The starting design was a 117-residue nanobody modelled against the helices and loops of a Rap1a immunity protein domain-containing protein from Alphaproteobacteria.

Target: MVLAVALALAAALPARAQGPGDPFQAETVAAMQALCTADQGTADGKYAVGFCYGWIEGLGQFYQELLTDKRFDFPRVICAGRELSREEVRSQFVDWARRHPADAGRPALAGIVDAMKEEYPCR

Starting nanobody: EVQLVESGGGLVQTGGSLRLSCTASGSISSFLAMGWYRQVPGTQYELVAGIYSNGVILYEDSVKGRFTISRDNAKNTLYLQMNSLKPEDTGMYYCAGIHIRTFENSWGQGTQVTVSS

This is the structural model for those sequences.
Amino acid sequence: MVLAVALALAAALPARAQGPGDPFQAETVAAMQALCTADQGTADGKYAVGFCYGWIEGLGQFYQELLTDKRFDFPRVICAGRELSREEVRSQFVDWARRHPADAGRPALAGIVDAMKEEYPCR
Amino acid sequence: EVQLVESGGGLVQTGGSLRLSCTASGSISSFLAMGWYRQVPGTQYELVAGIYSNGVILYEDSVKGRFTISRDNAKNTLYLQMNSLKPEDTGMYYCAGIHIRTFENSWGQGTQVTVSS
């Protein structure tokens, strides 16, 4: 009896969590737009905006490492000419996402790259 | 852990309408996103419609214009209005949500929708 109950619970949980193209992971433009615009008047919203800032900071540091370490030979594709604050990048990404509703389902990384290339093009 | 319970499924003729409801045991304002998935047994789950906490809505292409997702935060309820139903809409419909802080999924037990020719 106990073994039968355990098998039923195991079968119910893993299969549901692995749906194809799960948009609820923080992987889409829409998901990151929602995190980046969360209501900071609540604890959940403060955490969500903190996650957004961490995402932006991590991407910025990763990009700079690719540019700086000559072993990667990585081309510069975003040309700000100065250091950007996390708040500047957040607001520019959010503004871009609002102007591009057709991109809501695209990967979040692809969206922020497009947003930054649009704002800071290289000549 | 927030529990989700779906209702409103049933048997309907082609061209008919159904309204699915998903009632949460706690606040749905804590979800980053909520949505409806459907499955024919033995196949992968398909996202039908999703709604993000900021109000952005996504629809699967085959249901766009026929289905409407909405939510009522005061009632902790997510809705799916399904109009102009087709036999290919037949399946088990699941309500799901992802928590904005933890990214953990809450997943209902499902409600059957069957559309006859």
């Amino acid at each position: 009896m106990v073994l039968a109950v355990a098998l039923a619970l195991a079968a119910a949980l893993p299969a549901r969590a692995q749906g194809p193209g799960d948009p609820f992971q923080a992987e889409t433009v829409a998901a990151m737009q929602a995190l980046c615009t969360a209501d900071q008047g609540t604890a959940d919203g403060k955490y969500a905006v903190g996650f957004c800032y961490g995402w932006i900071e991590g991407l910025g540091q990763f990009y700079q490492e690719l540019l700086t370490d000559k072993r990667f030979d990585f081309p510069r594709v975003i040309c700000a000419g100065r250091e950007l604050s996390r708040e500047e990048v957040r607001s520019q990404f959010v503004d871009w996402a609002r102007r591009h509703p057709a991109d809501a389902g695209r990967p979040a990384l692809a969206g922020i790259v497009d947003a930054m290339k649009e704002e800071y093009p290289c000549r | 852990e927030v529990q989700l319970v779906e209702s409103g499924g049933g048997l309907v003729q082609t061209g008919g309408s159904l309204r699915l409801s998903c009632t949460a045991s706690g606040s749905i304002s804590s979800f980053l996103a909520m949505g409806w998935y459907r499955q024919v047994p033995g196949t992968q789950y398909e996202l039908v419609a999703g709604i993000y906490s900021n109000g952005v809505i996504l629809y699967e292409d085959s249901v766009k214009g026929r289905f409407t997702i909405s939510r009522d935060n005061a009632k902790n309820t997510l809705y799916l209005q399904m109009n102009s139903l087709k036999p290919e809409d037949t399946g088990m419909y699941y309500c799901a949500g992802i928590h904005i802080r933890t990214f953990e999924n809450s997943w209902g037990q499902g409600t059957q929708v069957t559309v006859s020719s």

With each chain numbered sequentially, the binder's Ala33, Tyr37 and Ile98 gathered around the target's Phe24. CDR2 lay against the target helix bearing Ala30 and Ala34, while CDR3 reached the target's Leu35, Asp44 and Phe51. All structures and binding effects here were computed, not measured in a laboratory.

## Round 1: Position 54

The first edit put aspartate in place of Asn54, a CDR2 residue resting on the target's Ala34. Predicted affinity rose, and the variant became the parent sequence, the base for further edits. Aspartate touched the same alanine, so the contacts did not explain the gain.

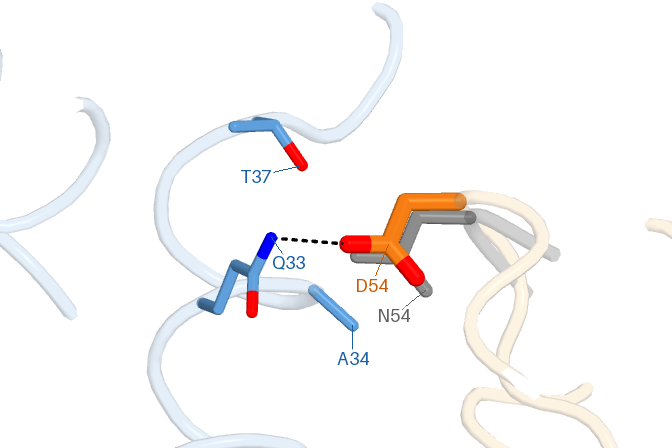
Aspartate (orange) in place of Asn54 (gray), with the target's Gln33, Ala34 and Thr37 in blue. Dashes in these pictures mark polar contacts in a single prediction; only those that persist from model to model count as bonds in the text.

## Round 2: Position 54 again

Next came valine in place of Asp54, still beside the target's Ala34. The prediction was a setback, and aspartate stayed. Valine added contact with the target's Gln33, but the binder's Tyr37 and Tyr52 lost packing on target Phe24 and Ala34, respectively. The branched side chain may have disturbed the fit.

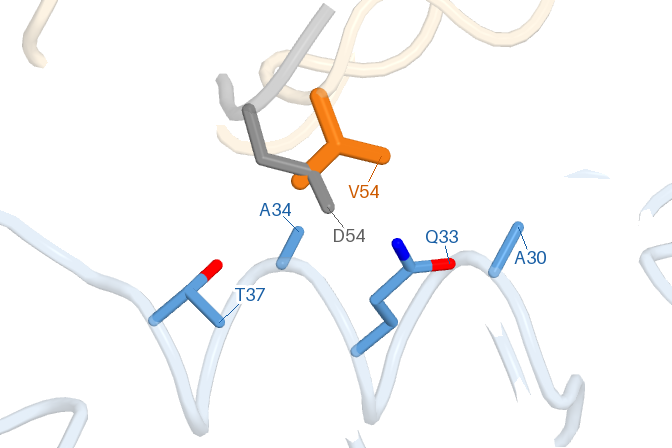
Valine in place of Asp54, near the target's Gln33 and Ala34.

## Round 3: Position 105

Lysine went in place of Asn105, which grazed the target's Gln18, Asp22 and Phe24 from CDR3. This binder was predicted to grip about the same and was not kept. Lysine only brushed Phe24, forming no salt bridge with Asp22.

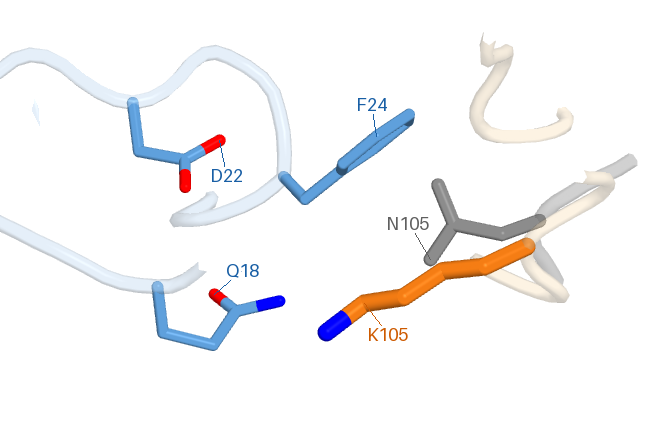
Lysine in place of Asn105, near the target's Gln18, Asp22 and Phe24.

## Round 4: Position 103

Valine went in place of Phe103, whose ring lay against the target's Ala26, Leu35 and Phe51. The modelled complex was less stable, so the parent sequence stood. Valine kept only a faint touch on Ala26, probably being too short to span this hydrophobic patch.

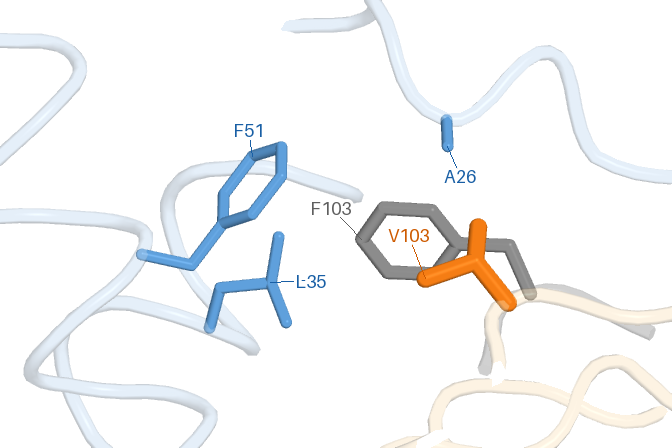
Valine in place of Phe103, near the target's Ala26, Leu35 and Phe51.

## Round 5: Positions 56, 103 and 105

This round put tyrosine in place of Val56, arginine in place of Phe103 and lysine in place of Asn105. Val56 had skimmed the target's Ala30 and Gln33, Phe103 had covered the hydrophobic patch, and Asn105 had grazed the target's Asp22 loop. Binding was predicted to be tighter, and all three were carried forward.

Tyr56 packed against the target's Ala30 and Ala104. Arg103 retained packing on target Ala26 and Phe51 and hydrogen-bonded to the Ala26 backbone, as its long stem and polar tip allow. Lys105 now formed a salt bridge with target Asp22 and a hydrogen bond to the Phe24 backbone. These bonds plausibly helped, though no single edit could be credited.

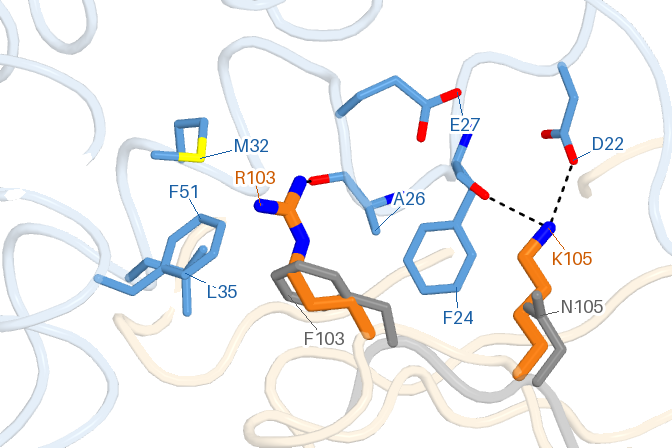
Arginine in place of Phe103 and lysine in place of Asn105, near the target's Asp22, Phe24, Ala26 and Phe51.

## Round 6: Position 100

Phenylalanine went in place of Ile100, a CDR3 residue leaning on the target's Asp44. Computed affinity fell, and isoleucine stayed. The ring also reached the target's Leu35, Ala38 and Ala48, but the binder's Tyr37 lost its hydrogen bond to the target's Phe24 backbone. Extra bulk here may have cost fit elsewhere.

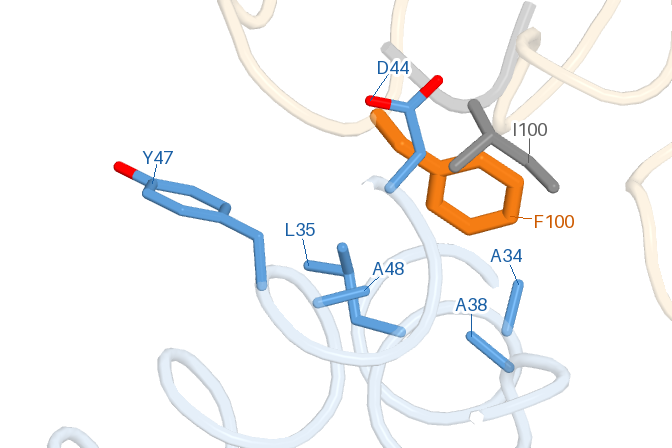
Phenylalanine in place of Ile100, near the target's Leu35, Ala38, Asp44 and Ala48.

## Round 7: Position 52

Phenylalanine in place of Tyr52 removed a hydroxyl from the CDR2 ring touching the target's Phe24, Ala30, Ala31 and Ala34. This was a large predicted setback and was dropped. The ring traded target Ala31 for Pro23, and the binder's Tyr37 again lost its bond to the Phe24 backbone, suggesting effects beyond the edited site.

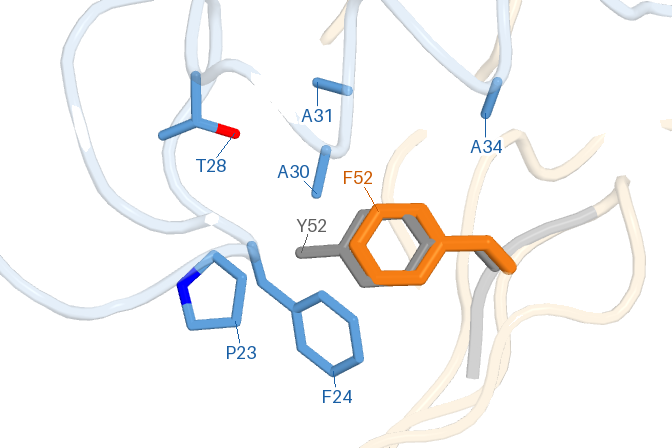
Phenylalanine in place of Tyr52, near the target's Pro23, Phe24, Ala30 and Ala34.

## Round 8: Positions 30, 32, 35 and 52

The edits were threonine in place of Ser30, aspartate in place of Leu32, alanine in place of Gly35 and arginine in place of Tyr52. Ser30 had grazed target Asp44 and Gly35 target Phe24, while Leu32 and Tyr52 covered the target's Ala31 and Ala34. The expected grip was far worse, and the set was discarded. No reliable pose emerged, possibly because two charges now faced a nonpolar surface.

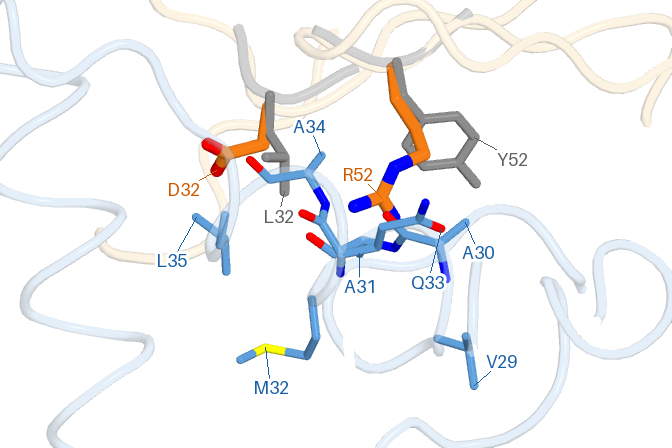
Arginine in place of Tyr52 and aspartate in place of Leu32, overlaid on the parent's pose near target Ala31, Ala34 and Leu35.

## Round 9: Positions 52, 57, 101 and 102

Phenylalanine in place of Tyr52 returned, with threonine in place of Ile57, lysine in place of Arg101 and aspartate in place of Thr102. Tyr52 had covered the target's Phe24 and helix alanines, and Arg101 had held target Asp44 by a salt bridge while contacting Tyr47. The other two lacked steady contacts. The complex was predicted to be more stable, making this the parent sequence.

Phe52 exchanged target Ala31 for Gln33, Lys101 only brushed arginine's former partners, and Thr57 and Asp102 made no lasting contact. Elsewhere, the target's Arg98 gained a salt bridge from the binder's Asp54 and a backbone hydrogen bond from Tyr56. That anchor may explain why Phe52, harmful alone, was accommodated here.

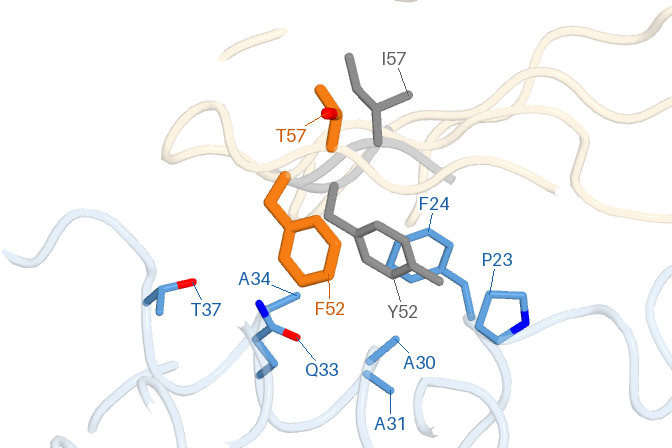
Phenylalanine in place of Tyr52 and threonine in place of Ile57, with the target's Phe24, Ala30, Gln33 and Ala34.

## Round 10: Positions 31, 54, 101 and 104

This variant had leucine in place of Phe31, asparagine in place of Asp54, arginine in place of Lys101 and glycine in place of Glu104. Of the old residues, only Asp54 had firm contacts, with the target's Thr37 and Arg98. Predicted binding was far looser, and nothing was kept. Arg101 regained its salt bridge to target Asp44, but neutral Asn54 bonded to target Gln33 instead of Arg98. Losing that charge pair was a plausible cause.

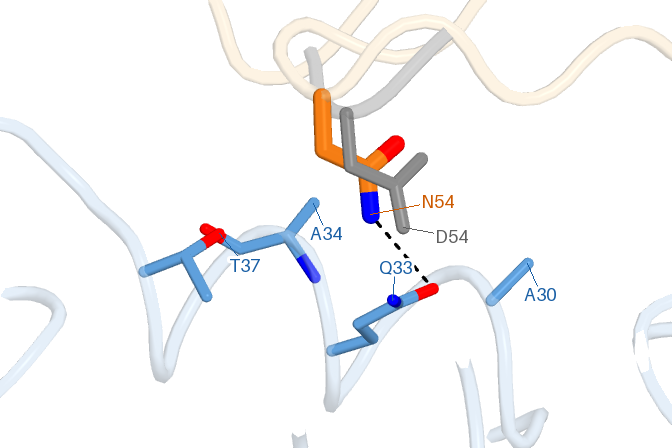
Asparagine in place of Asp54, near the target's Gln33, Ala34 and Thr37.

## Round 11: Positions 30, 32 and 52

Threonine went in place of Ser30, phenylalanine in place of Leu32 and tyrosine in place of Phe52. Ser30 had brushed target Asp44, and the others had packed around target Ala34. Modelled affinity fell sharply, leaving the parent sequence unchanged. The pose shifted, both new rings met target Ala31, and the binder's Asp54 and Tyr56 lost target Arg98. Added bulk may have displaced that anchor.

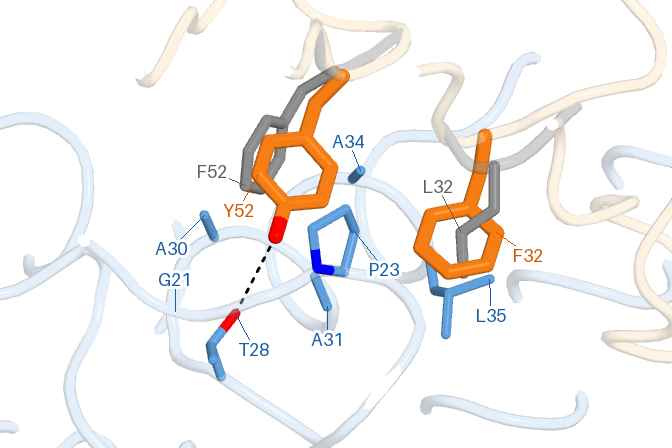
Tyrosine in place of Phe52 and phenylalanine in place of Leu32, near the target's Ala31, Ala34 and Leu35.

## Round 12: Positions 50, 52, 53 and 98

The edits were asparagine in place of Gly50, alanine in place of Phe52, glycine in place of Ser53 and arginine in place of Ile98. Ser53 had skimmed the target's Thr37 and Ala38, and the rest had bordered its Phe24. The predicted result was a large setback, and none was retained. The binder could not be placed confidently, perhaps because Phe24 had lost hydrophobic partners.

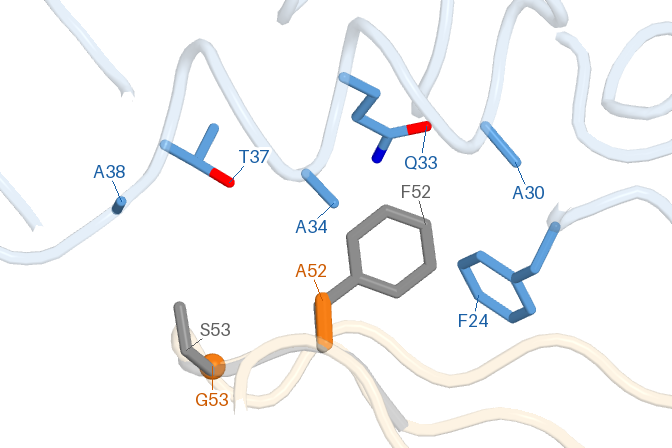
Alanine in place of Phe52 and glycine in place of Ser53, overlaid on the parent's pose near target Phe24, Ala34 and Thr37.

## Round 13: Position 104

Glycine went in place of Glu104, a CDR3 residue with no steady target contact. The computed grip was about the same, and glutamate stayed. Glycine found no partner either, suggesting this side chain mattered little.

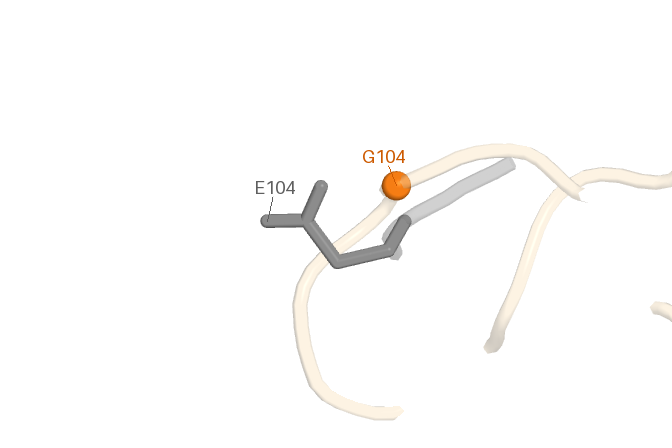
Glycine in place of the binder's Glu104.

## Round 14: Position 31

Leucine went in place of Phe31, a CDR1 residue also lacking steady contact. The modelled complex was more stable, and the edit joined the parent sequence. Leucine had no partner itself, but the binder's Ser29 and the Ser30 backbone gained hydrogen bonds to target Asp44, so the loop may have settled differently. With round 13, this pointed to position 54 or 101 for round 10's loss.

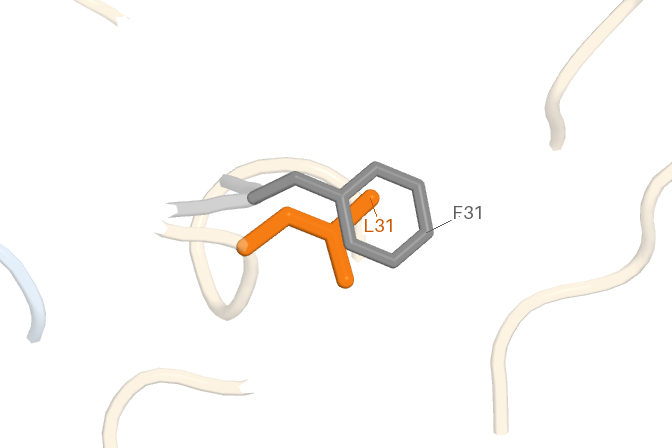
Leucine in place of the binder's Phe31.

## Round 15: Positions 29, 52 and 53

Alanine went in place of Ser29, tyrosine in place of Phe52 and aspartate in place of Ser53. On the target, Ser29 had engaged Thr42 and Asp44, Phe52 had covered Phe24 and the adjoining helix, and Ser53 had grazed Thr37 through Asp39. Binding was expected to be far looser, and the edits were dropped. With no dependable pose, the lost serine hydroxyl and repulsion from Asp39 remained only possible causes.

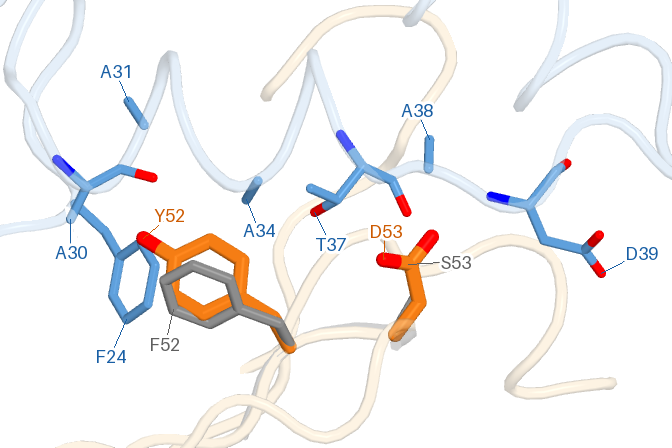
Tyrosine in place of Phe52 and aspartate in place of Ser53, overlaid on the parent's pose near target Phe24, Ala34 and Asp39.

## Round 16: Position 29

Methionine went in place of Ser29, the partner of target Thr42 and Asp44. Predicted affinity fell, so serine stayed. Methionine merely brushed target Asp39, and both CDR1 hydrogen bonds to Asp44 vanished, suggesting that a small polar residue suited this spot.

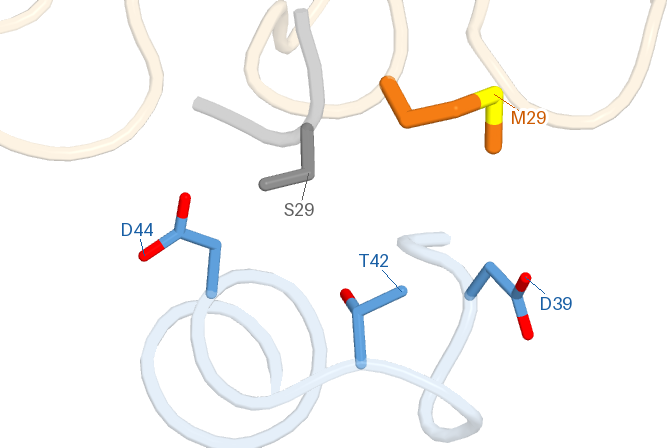
Methionine in place of Ser29, near the target's Asp39, Thr42 and Asp44.

## Round 17: Positions 32, 56, 58 and 101

This round put methionine in place of Leu32, phenylalanine in place of Tyr56, proline in place of Leu58 and leucine in place of Lys101. On the target, Leu32 had touched Phe24, Ala34 and Leu35; Tyr56, Gln33 and Arg98; Leu58, Pro101 and Ala104; and Lys101, faintly, Tyr47. The prediction was a major setback, and the parent sequence stood. No trustworthy pose was available to explain it, though proline may have distorted the binder's backbone.

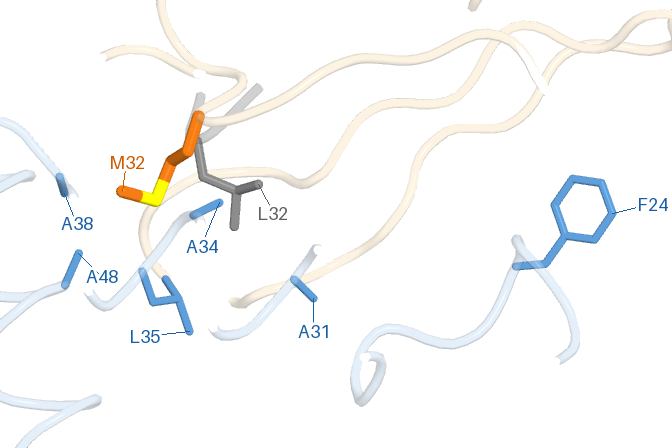
Methionine in place of Leu32, near the target's Phe24, Ala34 and Leu35.

## Round 18: Positions 54, 56 and 103

Threonine went in place of Asp54, serine in place of Tyr56 and tryptophan in place of Arg103. Asp54 and Tyr56 had held target Arg98, while Arg103 lay along target Gln25, Ala26 and Leu35. The modelled grip was far worse, and the variant was set aside. Tryptophan added target Phe51, but Thr54 and Ser56 met target Gln33 without holding Arg98, and CDR1 lost its bonds to target Asp44. Those losses probably outweighed the extra packing.

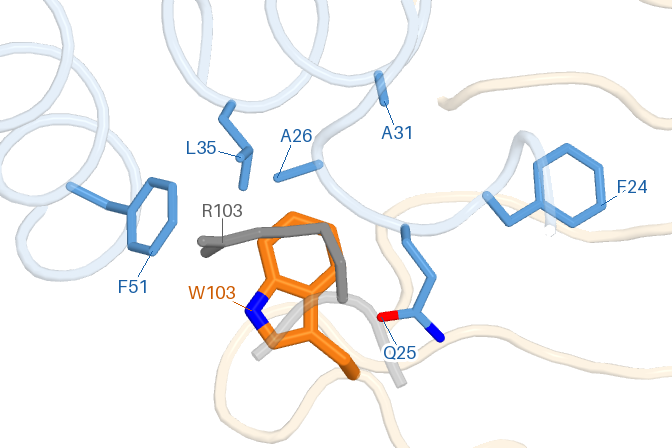
Tryptophan in place of Arg103, near the target's Gln25, Ala26, Leu35 and Phe51.

## What the predictions favored

The best design came from round 14, with a confidently modelled interface and far better predicted binding than the start. It carried Leu31, Phe52, Asp54, Tyr56, Thr57, Lys101, Asp102, Arg103 and Lys105.

Final nanobody: EVQLVESGGGLVQTGGSLRLSCTASGSISSLLAMGWYRQVPGTQYELVAGIFSDGYTLYEDSVKGRFTISRDNAKNTLYLQMNSLKPEDTGMYYCAGIHIKDREKSWGQGTQVTVSS

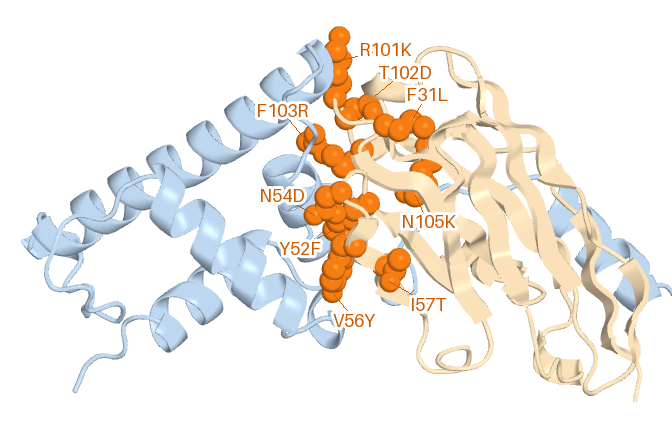
The final complex, with the target pale blue, the binder pale orange and side chains changed from the start as orange spheres.

The predictions favored a hydrophobic center, with the binder's Leu32, Ala33, Leu47, Phe52 and Ile98 around target Phe24, and Ile100 and a long side chain at 103 against target Leu35. Around it they favored matched polar partners: the binder's Asp54, backed by Tyr56, for target Arg98; Tyr37 and Lys105 for target Asp22; and a small Ser29, helped indirectly by Leu31, for target Asp44.

They disfavored valine at binder positions 54 and 103, extra bulk at 29 and 100, and combinations that put charge into the center or gave up the target's Arg98. Position 52 did best as an aromatic ring, with the choice of tyrosine or phenylalanine apparently depending on the accompanying edits.